The target, a serine/threonine protein kinase from Cystobacterineae, has the sequence: MLPMNATRLPSLVLISCLGFGCTASGVSIRPDGGPGPQPCSEKALEAMKILQLRPGDSSSAEIDANQSHQQGITVNDGPVESYLTEDLGPLSPVTRLYGQIWTGGPNVVIRYYEARPPDGETIPICAVARLGRGGLLKKPGPRPGSAVLEFSRTGIYIVDSFR

The starting binder is an 85-residue minibinder: MSLLELAKLVLDEIDYYYRRMIRNKRRGGRRAHKRYLYYKYLFYLALKAQEELLKAMSKKEIKELAKEMPKKWKKFKKYFKKYIQ

Modelled complex:
Amino acid sequence: MLPMNATRLPSLVLISCLGFGCTASGVSIRPDGGPGPQPCSEKALEAMKILQLRPGDSSSAEIDANQSHQQGITVNDGPVESYLTEDLGPLSPVTRLYGQIWTGGPNVVIRYYEARPPDGETIPICAVARLGRGGLLKKPGPRPGSAVLEFSRTGIYIVDSFR
Amino acid sequence: MSLLELAKLVLDEIDYYYRRMIRNKRRGGRRAHKRYLYYKYLFYLALKAQEELLKAMSKKEIKELAKEMPKKWKKFKKYFKKYIQ
Repeated sequence: MLPMNATRLPSLVLISCLGFGCTASGVSIRPDGGPGPQPCSEKALEAMKILQLRPGDSSSAEIDANQSHQQGITVNDGPVESYLTEDLGPLSPVTRLYGQIWTGGPNVVIRYYEARPPDGETIPICAVARLGRGGLLKKPGPRPGSAVLEFSRTGIYIVDSFR
Repeated sequence: MSLLELAKLVLDEIDYYYRRMIRNKRRGGRRAHKRYLYYKYLFYLALKAQEELLKAMSKKEIKELAKEMPKKWKKFKKYFKKYIQ
């Protein structure tokens, strides 16, 4: 057999990355540009069980803790810090929610992985942003990896996995 | 800090979260129930931390912990039975 190592190694690595659309977050990207399925961490599921946070439990939040409250906001792919405006079970208003934004699909998708109550410890959770039946309706943003949302606020819903 | 010294601190935390958890459970009402669940979560988190410490400690160290903090040890040892030889 001939020494063909250089040709095979680059092809296998490139196919793996290109085929699945790898991202910095480690979540796969669907053909429509949205994030692929992702399980909730074991720690998040356990914490939510103790806190009696059940799938479908809901509240509301400001999407960007760092912007002034106004109609229409621009969001970008990557990390987000939101805050609750109402109770979510034992989590009080002004609890910070830490998550990720994906703007590349038909809607903006926001997944939250952690909550930090005022003067409290960070708690692992699983929650999504939603308005109505679906995700967050968007308009094109000023650059790639951005989008414009009509509202600065969103519903927050506890989930047991990210679909 | 030694494993024994850390286990004493965690045992104090377990007792603190337990007392606040129970206080809010007895008080009743919507706000107290939310605080009860929060302190319940912290209590179980501290129990898990203690569990890991006890797994790493020797029998001699565990006996010393029980000797130095007998009331708190007796109060909470039921949560650690399967991890103590």

The site on the target combines a helical stretch, carrying E46, A47, I50 and L51, with loop residues including Q52, P90 and I123. The binder meets it with its second helix. Binder residues L37, Y38, Y41 and Y44 cover the largely nonpolar middle, while K34 and K48 form salt bridges at either end with target D87 and E46. All structures and outcomes here are computed, so every change in binding is a prediction rather than a measurement.

## Arginine at position 38

What does Y38R do to the starting design? Predicted binding is improved. The binder's tyrosine rests against target I123 and hydrogen-bonds to the backbone of E121. Arginine instead lies along target P90 and P117 and forms a salt bridge with D119. Its long stem and charged tip plausibly suit prolines bordered by an acidic residue. Y38R is carried forward.

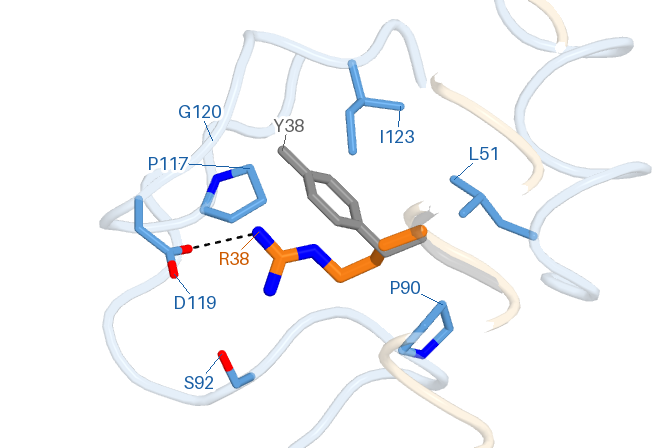
Y38R near target P90, P117, D119 and I123, with the old side chain in gray, the new one in orange and target residues in blue. Here and below, any dashes link polar atoms that lie close in one sampled model; the text goes by what most predictions agree on, which may be fewer bonds.

## Proline at position 37

How does L37P fare on top of that? It scores far below the best design so far. Binder L37 nestles against target L51, Q52 and P90, whereas proline reaches only L51 and P90. The binder shifts and its Y41 loses target L51, although its K48 regains the starting design's salt bridge with target E46. Proline probably both strains the helix and fills less space.

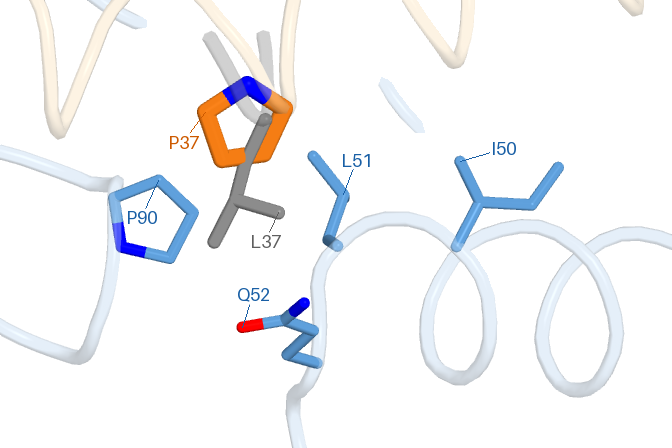
L37P beside target L51, Q52 and P90.

## Histidine at position 44

Does Y44H make a difference? Predicted binding is essentially unchanged. In the best design so far, Y44 lies against target E46 and I50 and hydrogen-bonds to E46. Histidine does the same, and binder K48 also pairs with E46. A smaller polar ring seems adequate, but tyrosine stays.

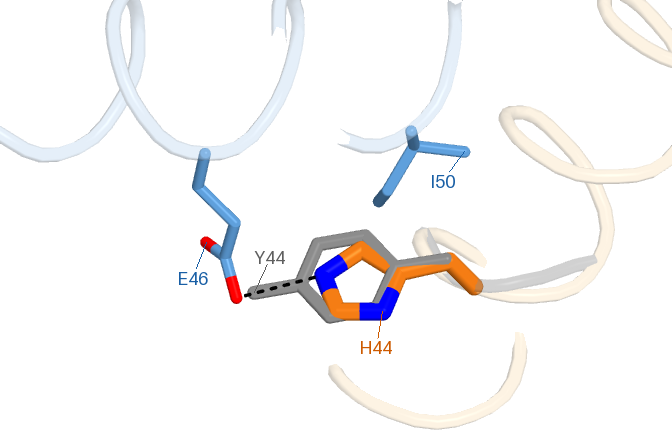
Y44H beside target E46 and I50.

## Aromatic rings at positions 37 and 40

What comes of L37F+K40Y? The pair is expected to hurt binding greatly. Binder L37 sits against target L51, Q52 and P90, and K40 against I50, but the mutant cannot be placed reliably on the target. The rings may crowd this surface, though neither is tested alone.

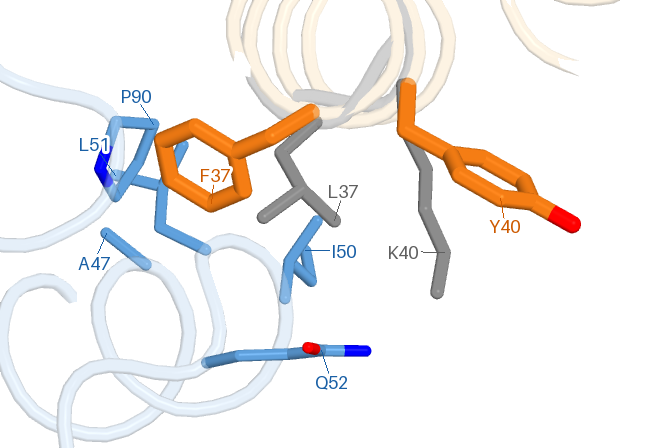
L37F+K40Y laid onto the earlier design's pose, near target I50, L51, Q52 and P90.

## Asparagine at position 37

What about L37N, which changes polarity more than size? It is far inferior by the score, and no dependable bound arrangement emerges. An amide is presumably a poor substitute for leucine against the nonpolar side chains of target L51 and P90.

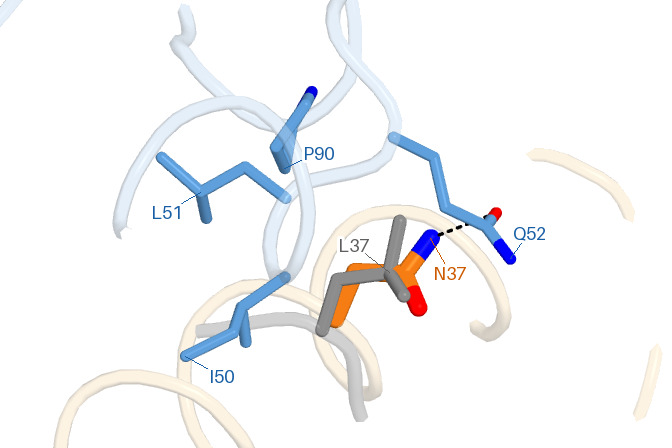
L37N next to target L51, Q52 and P90.

## Glycine at 32, tyrosine at 38

Where does A32G+R38Y land? It scores below the best design so far. Binder position 32 makes no lasting target contact before or after. The restored tyrosine gives up target P90, P117 and D119 for I123 and the E121 backbone, while the binder shifts and its K48 pairs with target E46. The result agrees with the earlier preference for arginine, though glycine may also loosen the helix.

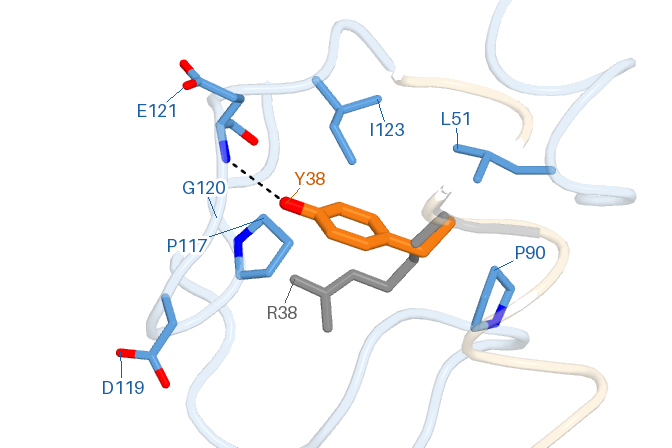
R38Y among target P90, P117, D119, E121 and I123.

## Asparagine at 33, isoleucine at 37

How does H33N+L37I compare? Predicted binding is sharply reduced. Binder H33 only grazes target Q52, and asparagine has no steady partner. Isoleucine keeps target L51 and P90 but also loses Q52. A new hydrogen bond from binder R38 to the target's P90 backbone does not make up the difference. Leucine's shape may matter, but either replacement could be responsible.

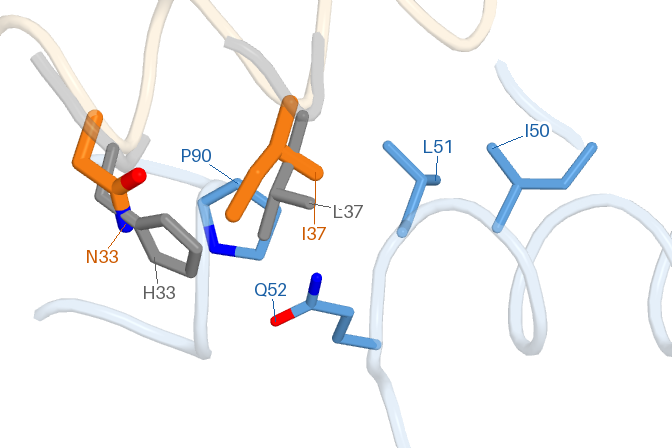
H33N+L37I facing target L51, Q52 and P90.

## Glycine at position 34

What is the effect of K34G? The mutant scores far below the best design so far, with no trustworthy placement on the target. Binder K34 forms a salt bridge with target D87 and leans on P90. Glycine has no side chain for either contact, and its flexibility may weaken the helix.

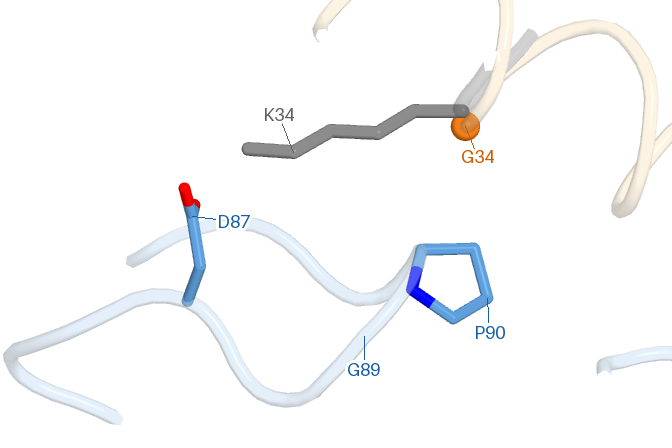
K34G near target D87, G89 and P90.

## Asparagines at positions 34 and 37

Is K34N+L37N expected to help or hurt? It is expected to hurt a great deal. The mutant's position is too uncertain to show what becomes of lysine's contacts with target D87 and P90, or leucine's with L51, Q52 and P90. Since L37N alone causes a large drop, this says little about K34N.

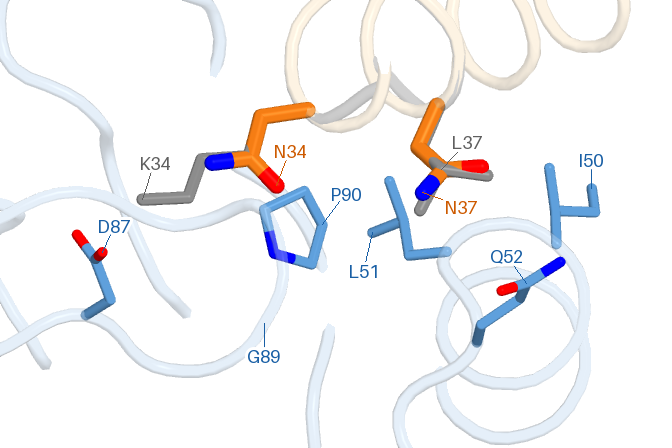
K34N+L37N laid onto the earlier design's pose, near target L51, Q52, D87 and P90.

## Arginine at 34, isoleucine at 37

What happens with K34R+L37I? It is far inferior by the score. A positive charge remains available for target D87 and a nonpolar side chain for L51 and P90, yet no reliable complex is predicted. Both mutants containing L37I fare badly, which casts suspicion on isoleucine without isolating its effect.

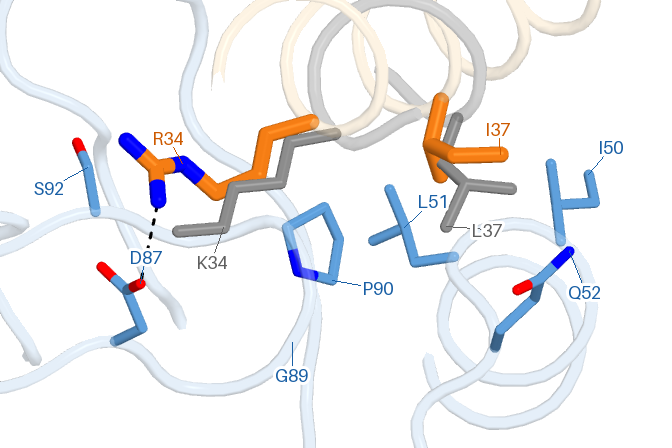
K34R+L37I beside target L51, Q52, D87 and P90.

## Glutamate at position 41

How does the interface respond to Y41E? Predicted binding is greatly reduced, and the binder's placement becomes uncertain. Binder Y41 spans target A47, I50, L51 and I123, all nonpolar. Burying a negative charge among them is likely to be costly.

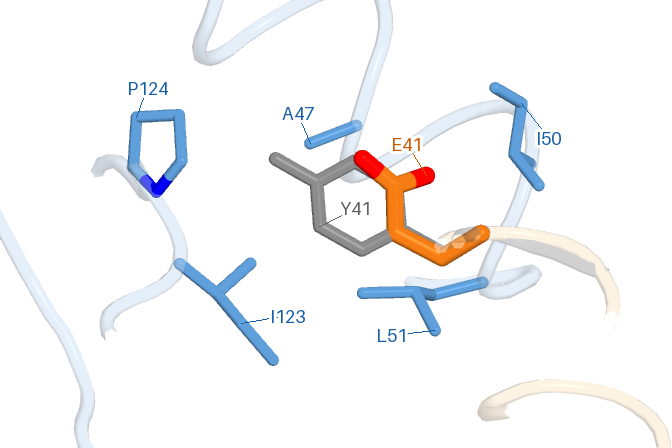
Y41E laid onto the earlier design's pose, among target A47, I50, L51 and I123.

## Asparagine at position 44

And Y44N? It scores far below the best design so far and yields no convincing bound structure. Tyrosine and histidine both reach target E46 and I50 from this binder position. Asparagine may be too short to do the same, at least with the rest of the helix unchanged.

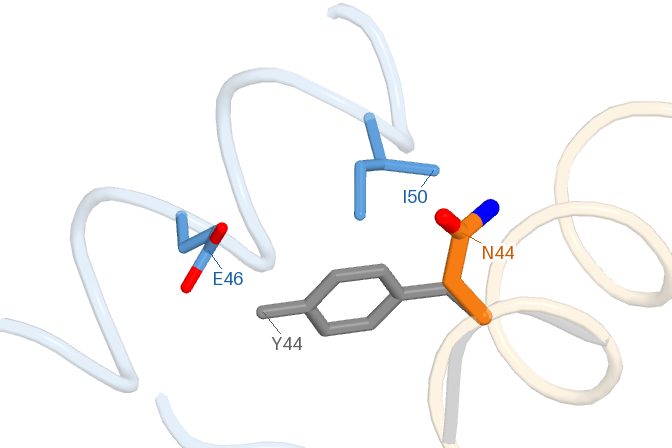
Y44N laid onto the earlier design's pose, beside target E46 and I50.

## Arginine at 34, isoleucine at 41

What does K34R+Y41I bring? Predicted binding is much reduced. Binder K34 normally meets target D87 and P90, and Y41 covers the nonpolar patch around I50 and I123. The mutant cannot be positioned with confidence, so contacts do not explain the loss or reveal which replacement causes it.

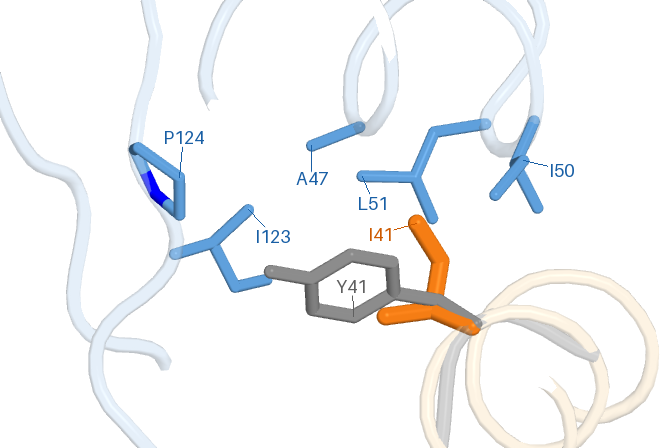
Y41I laid onto the earlier design's pose, near target A47, I50, L51 and I123.

## Valine at 41, asparagine at 44

Where does Y41V+Y44N stand? It scores about level with the best design so far and is not adopted. Valine retains tyrosine's contacts with target A47, I50, L51 and I123, while asparagine keeps I50 but loses E46. The binder moves: its L37 leaves target L51 and Q52, its L45 meets target K43, and its R38 gains target I123 and a hydrogen bond to the P90 backbone. Because Y44N alone fares so poorly, valine appears to compensate, perhaps by letting the helix settle differently.

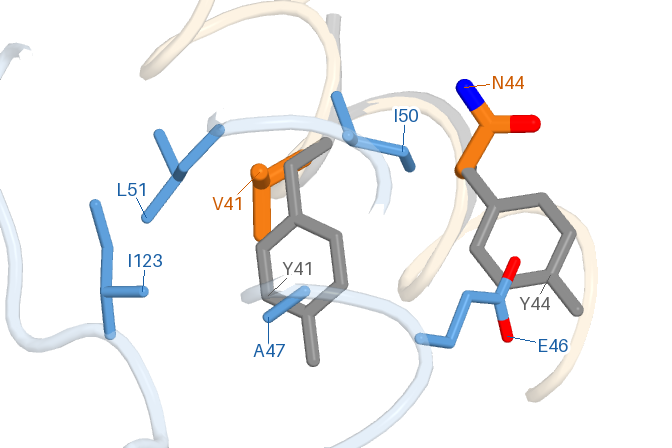
Y41V+Y44N with the old binder laid onto the new pose, near target E46, A47, I50, L51 and I123.

## Asparagine at 34, methionine at 38

What follows from K34N+R38M? The mutant is superior by the score, and both replacements are carried forward. The salt bridges to target D87 and D119 disappear as the binder repositions. Binder N34 still touches target P90 and now hydrogen-bonds to the G89 backbone. Binder M38 also keeps P90, exchanging target P117 for L51 and I123. Flexible, nonpolar methionine plausibly extends the hydrophobic center while asparagine secures the loop, but their contributions cannot be separated.

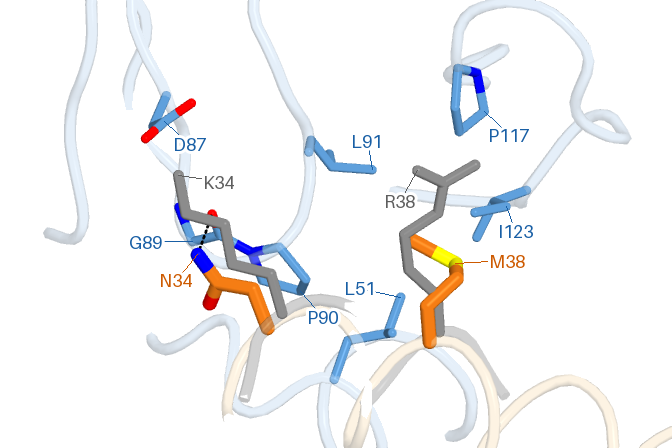
K34N+R38M among target L51, D87, G89, P90 and I123.

## Valines at positions 38 and 41

How does M38V+Y41V fare from there? It scores below the best design so far. Where methionine presses against target L51, P90 and I123, valine merely brushes L51, P90, L91 and P117. Binder V41 keeps tyrosine's partners, and a shift brings binder L42 to target I123 and binder L45 to target K43 and P124. Lost reach at position 38 is a plausible cause, although Y41V may contribute.

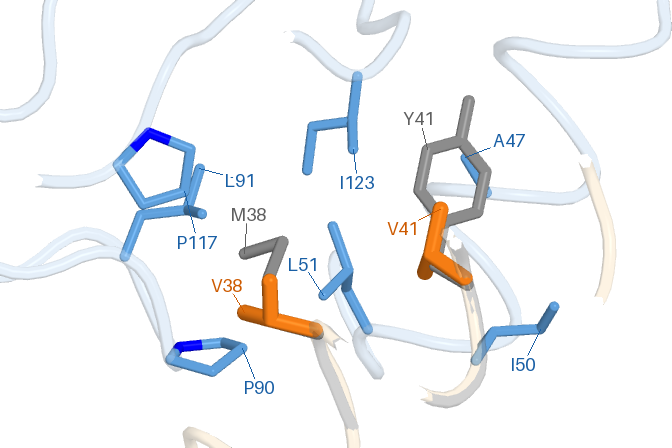
M38V+Y41V with the old binder laid onto the new pose, near target I50, L51, P90 and I123.

## The resulting design

The best design overall carries K34N+Y38M relative to the start and scores far above it, with a moderately confident predicted interface. Its sequence is: MSLLELAKLVLDEIDYYYRRMIRNKRRGGRRAHNRYLMYKYLFYLALKAQEELLKAMSKKEIKELAKEMPKKWKKFKKYFKKYIQ

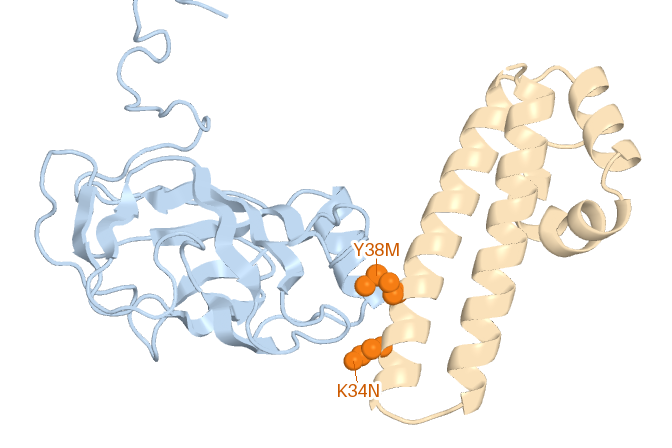
The whole complex, with the target in pale blue, the binder in pale orange and the replaced side chains, N34 and M38, as orange spheres.

The predictions favor a helix whose L37, M38 and Y41 cover the target's nonpolar A47, I50, L51, P90 and I123. Position 37 does best with leucine, and position 38 with a long, flexible side chain. Position 41 suits tyrosine, although valine is tolerated alongside N44.

Around that center, they favor side chains that hydrogen-bond or add surface contact. Binder N34, in combination with M38, engages the target's G89 backbone, and binder H33 hydrogen-bonds to target Q52. Binder K40 and a ring at 44, tyrosine or histidine, cover target I50. The best design does without salt bridges to the target.

The predictions argue against proline or asparagine at 37, glycine at 34, glutamate at 41, and asparagine at 44 on its own. Even conservative pairs such as K34R+L37I can score poorly, so each replacement is best judged together with its neighbors.